A site built from flexible loops, a leucine-rich helix and an exposed strand poses a mixed chemical problem: a binder must cover nonpolar surface and satisfy backbone hydrogen bonds among many arginines. Here the site belongs to glucosidase 2 subunit beta-like protein from Passeriformes, possibly a single domain of it, and the binder is a 77-residue minibinder. All structures and outcomes below come from computation, not measurement.

Target sequence: MGSTGSSALGRFRFRSGWPEARARDPDRPAMPPLPLLALLPLVLGGTPEVTVTRPRGVALSQLPFYDPSGPFRCLDGSGSVDFSWVNDDYCDCRDGSDEPGTPACPNGRFHCTNAGHRPRSIPAAHVNDGVCDCCDGTDEWGSGAGCENTCRERGRREREARLRSAALAREGFALRQRLVQEAAEGKREKQARLEGLQEARAGSWSSAWGRSGRPRRRPRDPSRRPGGSTGGNGG

Starting binder: MENDTVIRIGDFVVIVRPDGTILIEDARTERYLLEIRVSEEGRYVLSDSDGNPPYEVDEAEELLRIIKEEIERLLRQ

Computed backbone of the complex, before any changes:
């Protein structure tokens, strides 16, 4: 659907937010794949500063601790091992930090990047256990489970649900404000009707006795606000 | 066991998976922005963090333009 190799169909600007693609020239041969990594610095507006290897299961925030130029120091300070022992499926650190990508340490944790959804930390014991715990399937890299990457679909569904929930909240807030306004208008109308009945009753009494005064009315009396459009505030 | 390659470029982190998939994240927030992979036919396939349908790009100039524009759009959110 969003595939736009056709010139006229390439003009679609879905509300999905993809930039409008230029129509493909059918006479131009398809380009071979490019070395995209060499071109990304131009697009991202920077120069490559650091290139490092990330072991399986390591979150980016922890990556500085996994420096292959020297021994690996267990994150709890319990010891040091040759860096080649990281993820070697043999538990050496008391905190399991040497095995973030294998199930070797009972207390280890594996980081699922889950691009398109939410990052997740799972027990390392779930790595390669045949169950797809990460939506990107990276926890089953060696089990043959064949996990499909469902992160984009899950992320899309969650985003749509969040937008729907926000829309319902806006509608509910608007409805509540209108009900409060209508209740306030109804209260003012009832008060005006009650005050009118009280004035008629008082005027009937005053007419019977030759009335000489009058209730303070608000026909243009700016001395005090008469209580809104219903004019009901005799007070 | 194969590892990812992580490249810091300015405010972004580019992650290259062993299968050739490239992820671009905001380095400050670790927010995923784009995924770029190569199809069986050798074309680039882009996916963004908003869950838009994947988009194939045949030409390098168009690929770079779309990556730049999409990243700028996503960061405004």
């Amino acid at each position: 659907m969003g595939s736009t190799g056709s010139s006229a169909l390439g003009r679609f600007r879905f509300r999905s937010g993809w930039p409008e693609a230029r129509a493909r020239d059918p006479d131009r041969p398809a380009m071979p794949p490019l070395p995209l990594l060499a071109l990304l610095p131009l697009v991202l507006g920077g120069t490559p500063e650091v290139t490092v290897t990330r072991p399986r299961g390591v979150a980016l925030s922890q990556l500085p601790f996994y420096d292959p130029s020297g021994p690996f120091r267990c994150l709890d300070g319990s010891g040091s091992v040759d860096f080649s022992w990281v993820n070697d499926d043999y538990c050496d650190c008391r905190d399991g930090s040497d095995e973030p990508g294998t199930p070797a340490c009972p207390n280890g944790r594996f980081h699922c990047t889950n691009a398109g959804h939410r990052p997740r930390s799972i027990p390392a014991a779930h790595v390669n256990d045949g169950v797809c715990d990460c939506c990107d399937g990276t926890d089953e890299w060696g089990s043959g489970a064949g996990c499909e990457n469902t992160c984009r679909e899950r992320g899309r569904r969650e985003r749509e649900a969040r937008l729907r929930s926000a829309a319902l909240a806006r509608e509910g807030f608007a409805l509540r404000q209108r009900l409060v306004q209508e209740a306030a208008e109804g209260k003012r109308e009832k008060q005006a009707r009650l005050e009118g009945l009280q004035e008629a009753r008082a005027g009937s009494w005053s007419s019977a006795w030759g009335r000489s005064g009058r209730p303070r009315r608000r026909p243009r009396d700016p001395s005090r606000r008469p209580g809104g459009s219903t004019g009901g505030n005799g007070g | 066991m194969e590892n990812d390659t992580v490249i810091r470029i300015g405010d972004f982190v580019v992650i290259v998976r062993p299968d050739g998939t490239i992820l671009i994240e905001d380095a400050r927030t670790e927010r995923y922005l784009l995924e770029i992979r190569v199809s069986e036919e050798g074309r680039y396939v882009l996916s963004d963090s908003d869950g838009n349908p994947p988009y194939e790009v045949d030409e390098a100039e168009e690929l770079l333009r779309i990556i730049k524009e999409e990243i700028e759009r996503l960061l405004r959110q």

Each mutant is made from the template, the best design so far. Residues belong to the binder unless marked as the target's.

The first mutant changes Phe12 to Leu and Asn52 to Thr. Strand residue Phe12 rests on target Leu44, while loop residue Asn52 touches target Trp18 and hydrogen-bonds to the backbone of target Ser16. The pair is predicted to impair binding and is dropped. Leu12 keeps its partner, and Thr52 meets target Gly17 and Trp18 without the hydrogen bond. Either that loss or the missing aromatic ring could be responsible.

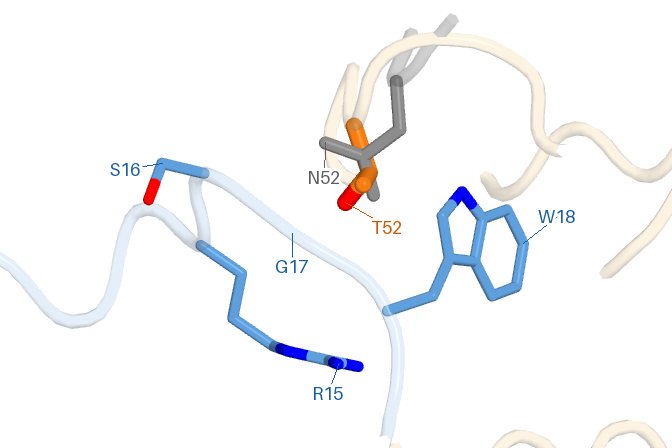
Asn52 (gray) to Thr (orange), with target Ser16, Gly17 and Trp18 in blue. Dashes in these pictures mark polar contacts in a single prediction; the discussion ignores those that don't recur across predictions.

The second mutant combines Arg8 to Lys, Tyr32 to Phe, Arg37 to Tyr and Glu41 to Asp. In the first strand, Arg8 pairs its backbone with target Glu49 and Val50; loop residue Tyr32 lies against target Ala115 and Gly116; the others lack lasting contacts. Predicted binding improves, and this becomes the template. The binder shifts but preserves those contacts, and Lys8 adds a salt bridge to target Glu49, a plausible contributor that is not tested alone.

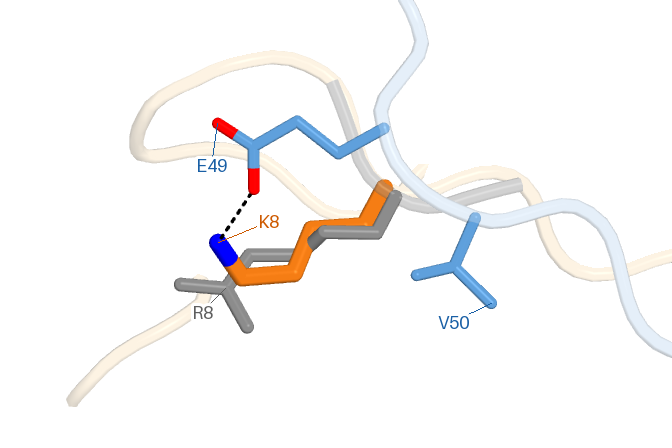
Arg8 to Lys, beside target Glu49 and Val50.

Next come Met1 to Gln, Asp19 to Gly, Glu56 to Lys and Ala60 to Gly. Met1 touches target Asn87 and Trp141, Asp19 grazes target Ala30, and the others have no steady partner. Predicted binding is essentially unchanged, so the template stays. In a shifted pose, Gln1 only brushes target Arg56 and the rest are unengaged, suggesting that the terminal methionine is dispensable.

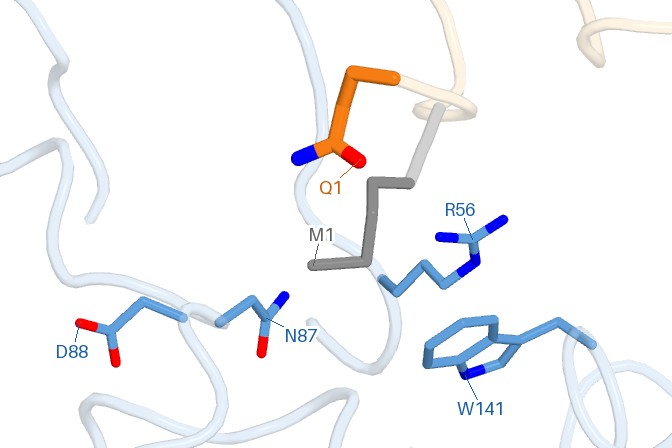
Met1 to Gln, with target Arg56, Asn87 and Trp141.

The fourth mutant changes Asp19 to Asn, in the loop grazing target Ala30, and Ala60 to Leu, at an unengaged helix position. These edits are predicted to improve binding, and both are carried forward. Asn19 remains peripheral, whereas Leu60 reaches target Pro35, Leu36 and Leu39. A larger nonpolar side chain probably suits this greasy target helix, although removing the charge at position 19 may also help.

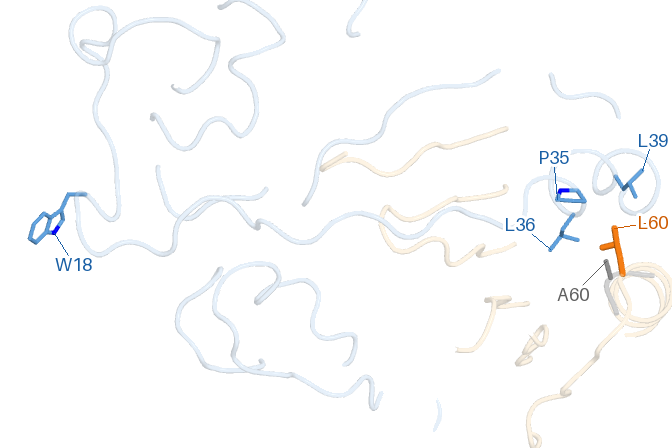
Ala60 to Leu, with target Pro35, Leu36 and Leu39.

The fifth mutant carries Phe12 to Met, Ile15 to Leu, Glu30 to Asp and Ile67 to Val. Phe12 contacts target Leu44, Ile15 and Glu30 skim target Leu60, and helix residue Ile67 sits against target Leu40 and Val43. The set is predicted to impair binding severely and is discarded. Met12 keeps its partner, but Val67 loses target Leu40. Poorer packing between the helices is one possible cause.

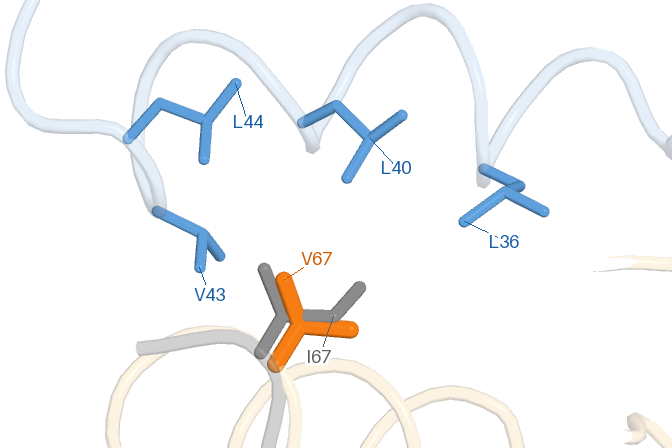
Ile67 to Val, with target Leu40, Val43 and Leu44.

The sixth mutant revisits two of those nonpolar contacts with Phe12 to Leu and Ile67 to Leu. Predicted binding again falls sharply, leaving the template in place. Leu12 still meets target Leu44, while Leu67 trades target Leu40 for target Leu44. Isoleucine's shape may matter, since Leu12 accompanies a milder loss in the first mutant, but neither position is ever changed alone.

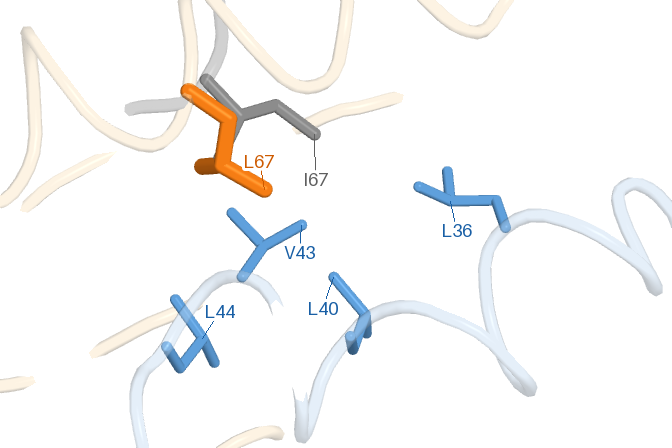
Ile67 to Leu, with target Leu40, Val43 and Leu44.

A single edit, Glu25 to Phe, replaces a third-strand residue that lightly touches target Leu60 and Thr113. It is predicted to improve binding and joins the template. The ring only skims target Thr113 and Ala115, so contacts do not readily explain the gain; removing a charge beside a largely nonpolar patch may help.

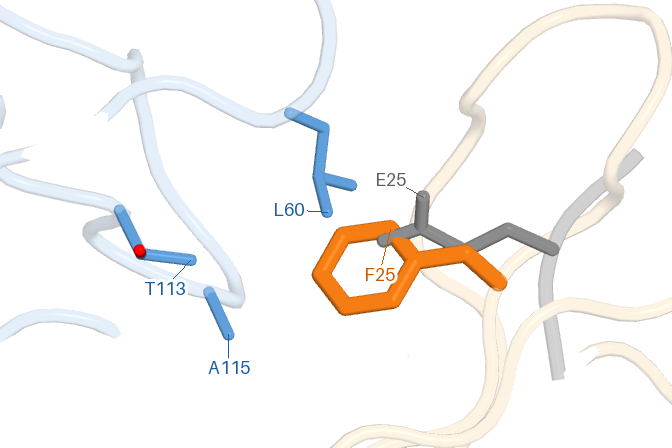
Glu25 to Phe, with target Leu60, Thr113 and Ala115.

The eighth mutant changes Asn3 to Asp, Val13 to Leu, Asn19 to Asp and Tyr55 to Phe. Asn3 lies along target Thr53 to Pro55, Val13 grazes target Leu60, Asn19 now engages target Arg24 and Pro26, and Tyr55 meets target Arg13. The combination is predicted to impair binding and is not kept. As the binder shifts, Asp3 gains a hydrogen bond to the backbone of target Arg56, Leu13 settles on target Leu60, and Phe55 moves to target Trp18 and Ala21. Asp19 disengages and Pro18 loses its backbone bond with target Ala30, which may outweigh those gains.

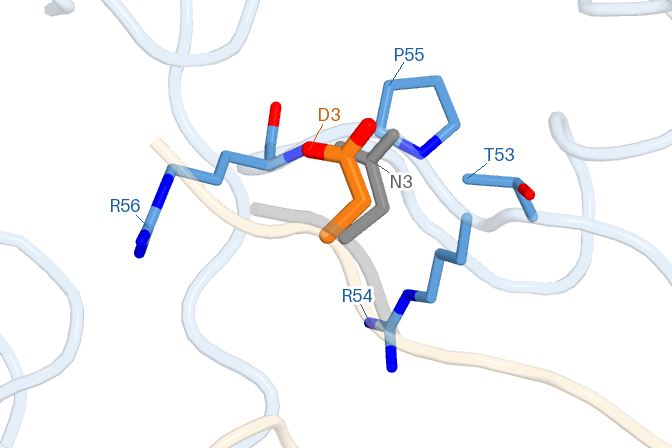
Asn3 to Asp, alongside target Thr53 to Arg56.

Two loop edits follow: Glu30 to Leu and Asp58 to Ser, both at positions currently without a steady partner. Predicted binding hardly moves, and the template stands. Leu30 now covers target Leu60 and Ser61 while Ser58 stays free, so added contact does not necessarily bring a benefit.

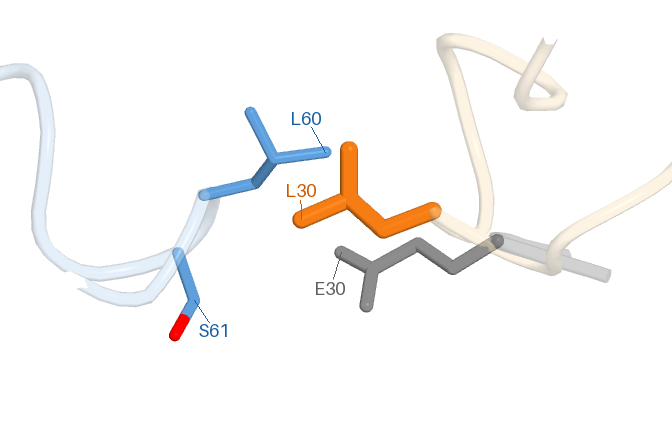
Glu30 to Leu, with target Leu60 and Ser61.

The tenth mutant pairs Ser47 to Glu, in a strand brushing target Arg152, with Ile71 to Val, in the helix near target Leu44. It is predicted to impair binding and is set aside. Glu47 forms a salt bridge with target Arg152 and Val71 remains marginal, but contacts with target Ala30 and Pro32 disappear elsewhere. The new ion pair apparently cannot compensate.

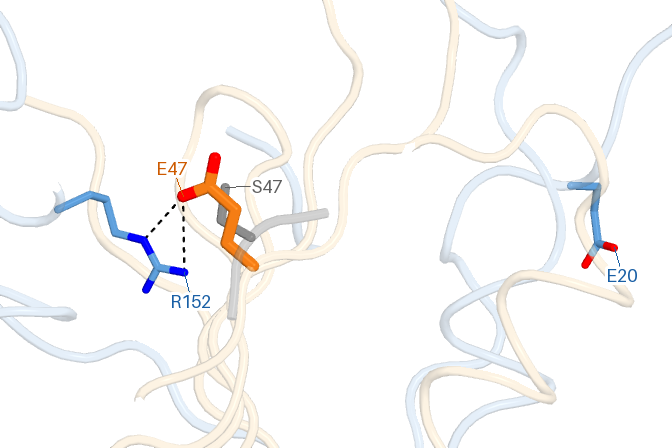
Ser47 to Glu, with target Glu20 and Arg152.

The eleventh mutant introduces Asp4 to Leu, Lys8 to Thr, Leu23 to Met and Glu69 to Ala. Asp4 and Lys8 make backbone bonds and salt bridges with target Arg54 and Glu49, respectively; Leu23 touches target Ala115, and Glu69 is free. A large loss of predicted binding rules it out. Both salt bridges vanish, the strand pairing rearranges and Met23 loosens its contact. The charges probably help hold the first strand in register, though no edit is isolated.

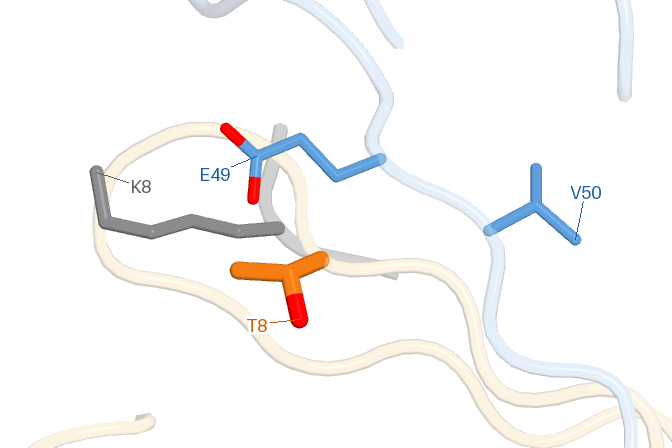
Lys8 to Thr, beside target Glu49 and Val50.

Asp50 to Asn and Leu63 to Arg alter a loop residue grazing target Arg159 and a helix residue resting on target Leu36. Together they are predicted to impair binding greatly, and neither is retained. The Asn50 backbone bonds to target Arg159, but Arg63 finds no lasting partner and the binder moves. A charge facing the target's nonpolar helix is the likelier cause.

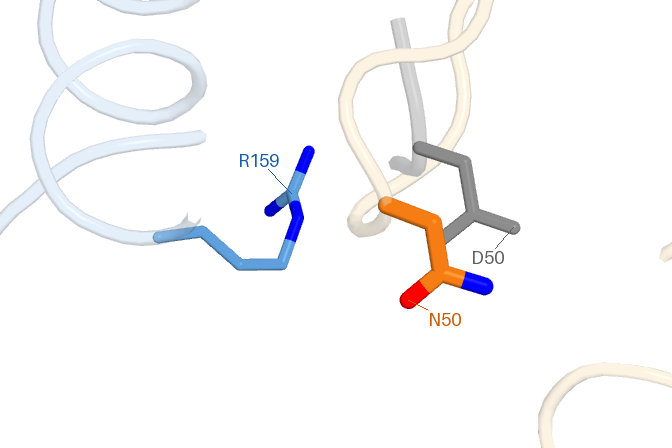
Asp50 to Asn, with target Arg159.

The thirteenth mutant changes Asp4 to Tyr, at the partner of target Arg54, and Asp48 to Trp, at an unengaged strand position. Predicted binding is strongly impaired, and the template holds. Trp48 finds no steady contact, while Tyr4 loses both the salt bridge and the backbone bond, merely brushing the target strand. The resemblance to Leu4 suggests that bulk cannot replace this aspartate.

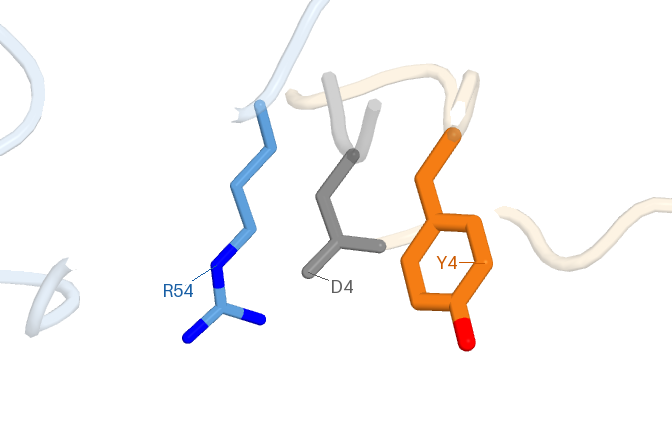
Asp4 to Tyr, with target Arg54.

The fourteenth mutant carries Glu2 to Arg and Glu35 to Ala. Glu2 touches target Pro29 and bonds through its backbone to target Arg56; Glu35 skims target Asn149. With predicted binding about level, neither edit is adopted. Ala35 is unengaged and Arg2 preserves both contacts, presumably because neither requires a negative charge.

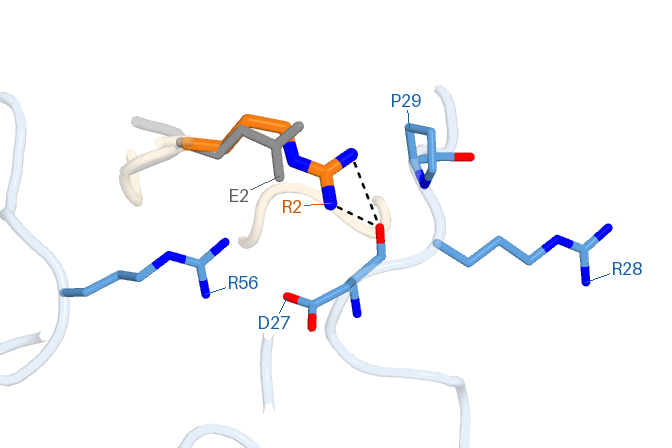
Glu2 to Arg, with target Pro29 and Arg56.

Val38 to Ile enlarges a fourth-strand residue that touches target Pro33 and bonds through its backbone to target Arg24. The edit has no appreciable effect on predicted binding and is left out. Ile38 makes the same contacts, so the extra carbon seems merely tolerated.

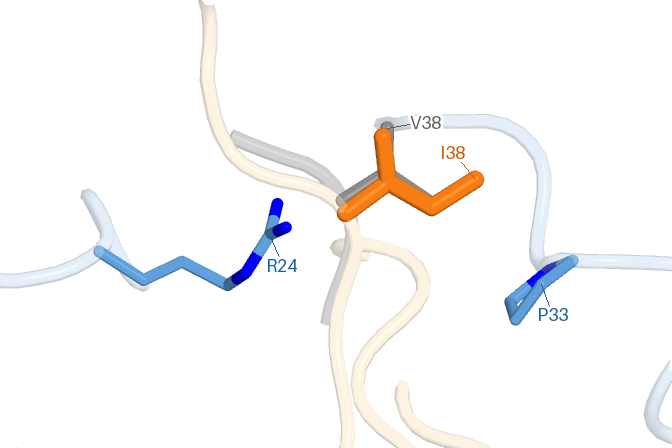
Val38 to Ile, with target Arg24 and Pro33.

The best design is therefore the seventh mutant, which carries Lys8, Asn19, Phe25, Phe32, Tyr37, Asp41 and Leu60. Its interface is modelled with confidence, and it is predicted to bind far better than the start.

Final binder: MENDTVIKIGDFVVIVRPNGTILIFDARTERFLLEIYVSEDGRYVLSDSDGNPPYEVDELEELLRIIKEEIERLLRQ

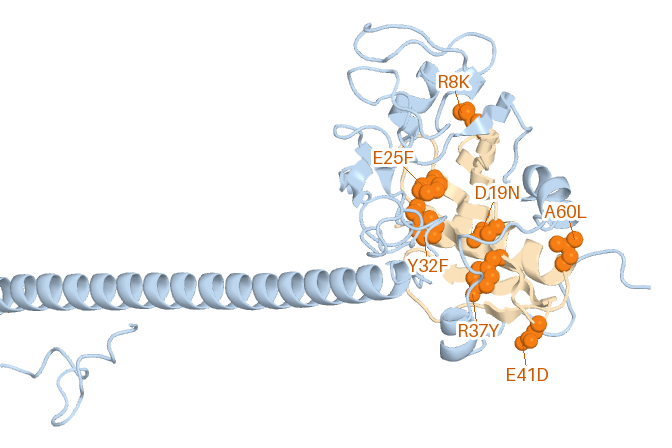
The final complex, with the target pale blue, the binder pale orange and side chains that differ from the start as orange spheres.

For this target, the predictions favor a binder strand paired with target Glu49 to Arg54, with nonpolar Val6 between complementary charges: Asp4 facing target Arg54 and Lys8 facing target Glu49. They also favor a hydrophobic face against target Pro35 to Leu44, supplied by Leu60, Leu63, Leu64 and branched Ile67, with aromatic Phe12 alongside. Phenylalanine is preferred to glutamate at position 25, the only gain traced to a single edit, and neutral Asn19 appears to suit the loop beside target Arg24 and Ala30. Positions 1, 2, 35, 38 and 58 tolerate the substitutions tried. The predictions argue against replacing Asp4 with a bulky neutral residue, placing a charge at position 63, or reshaping Phe12 and Ile67, and a new peripheral contact is no assurance of a gain.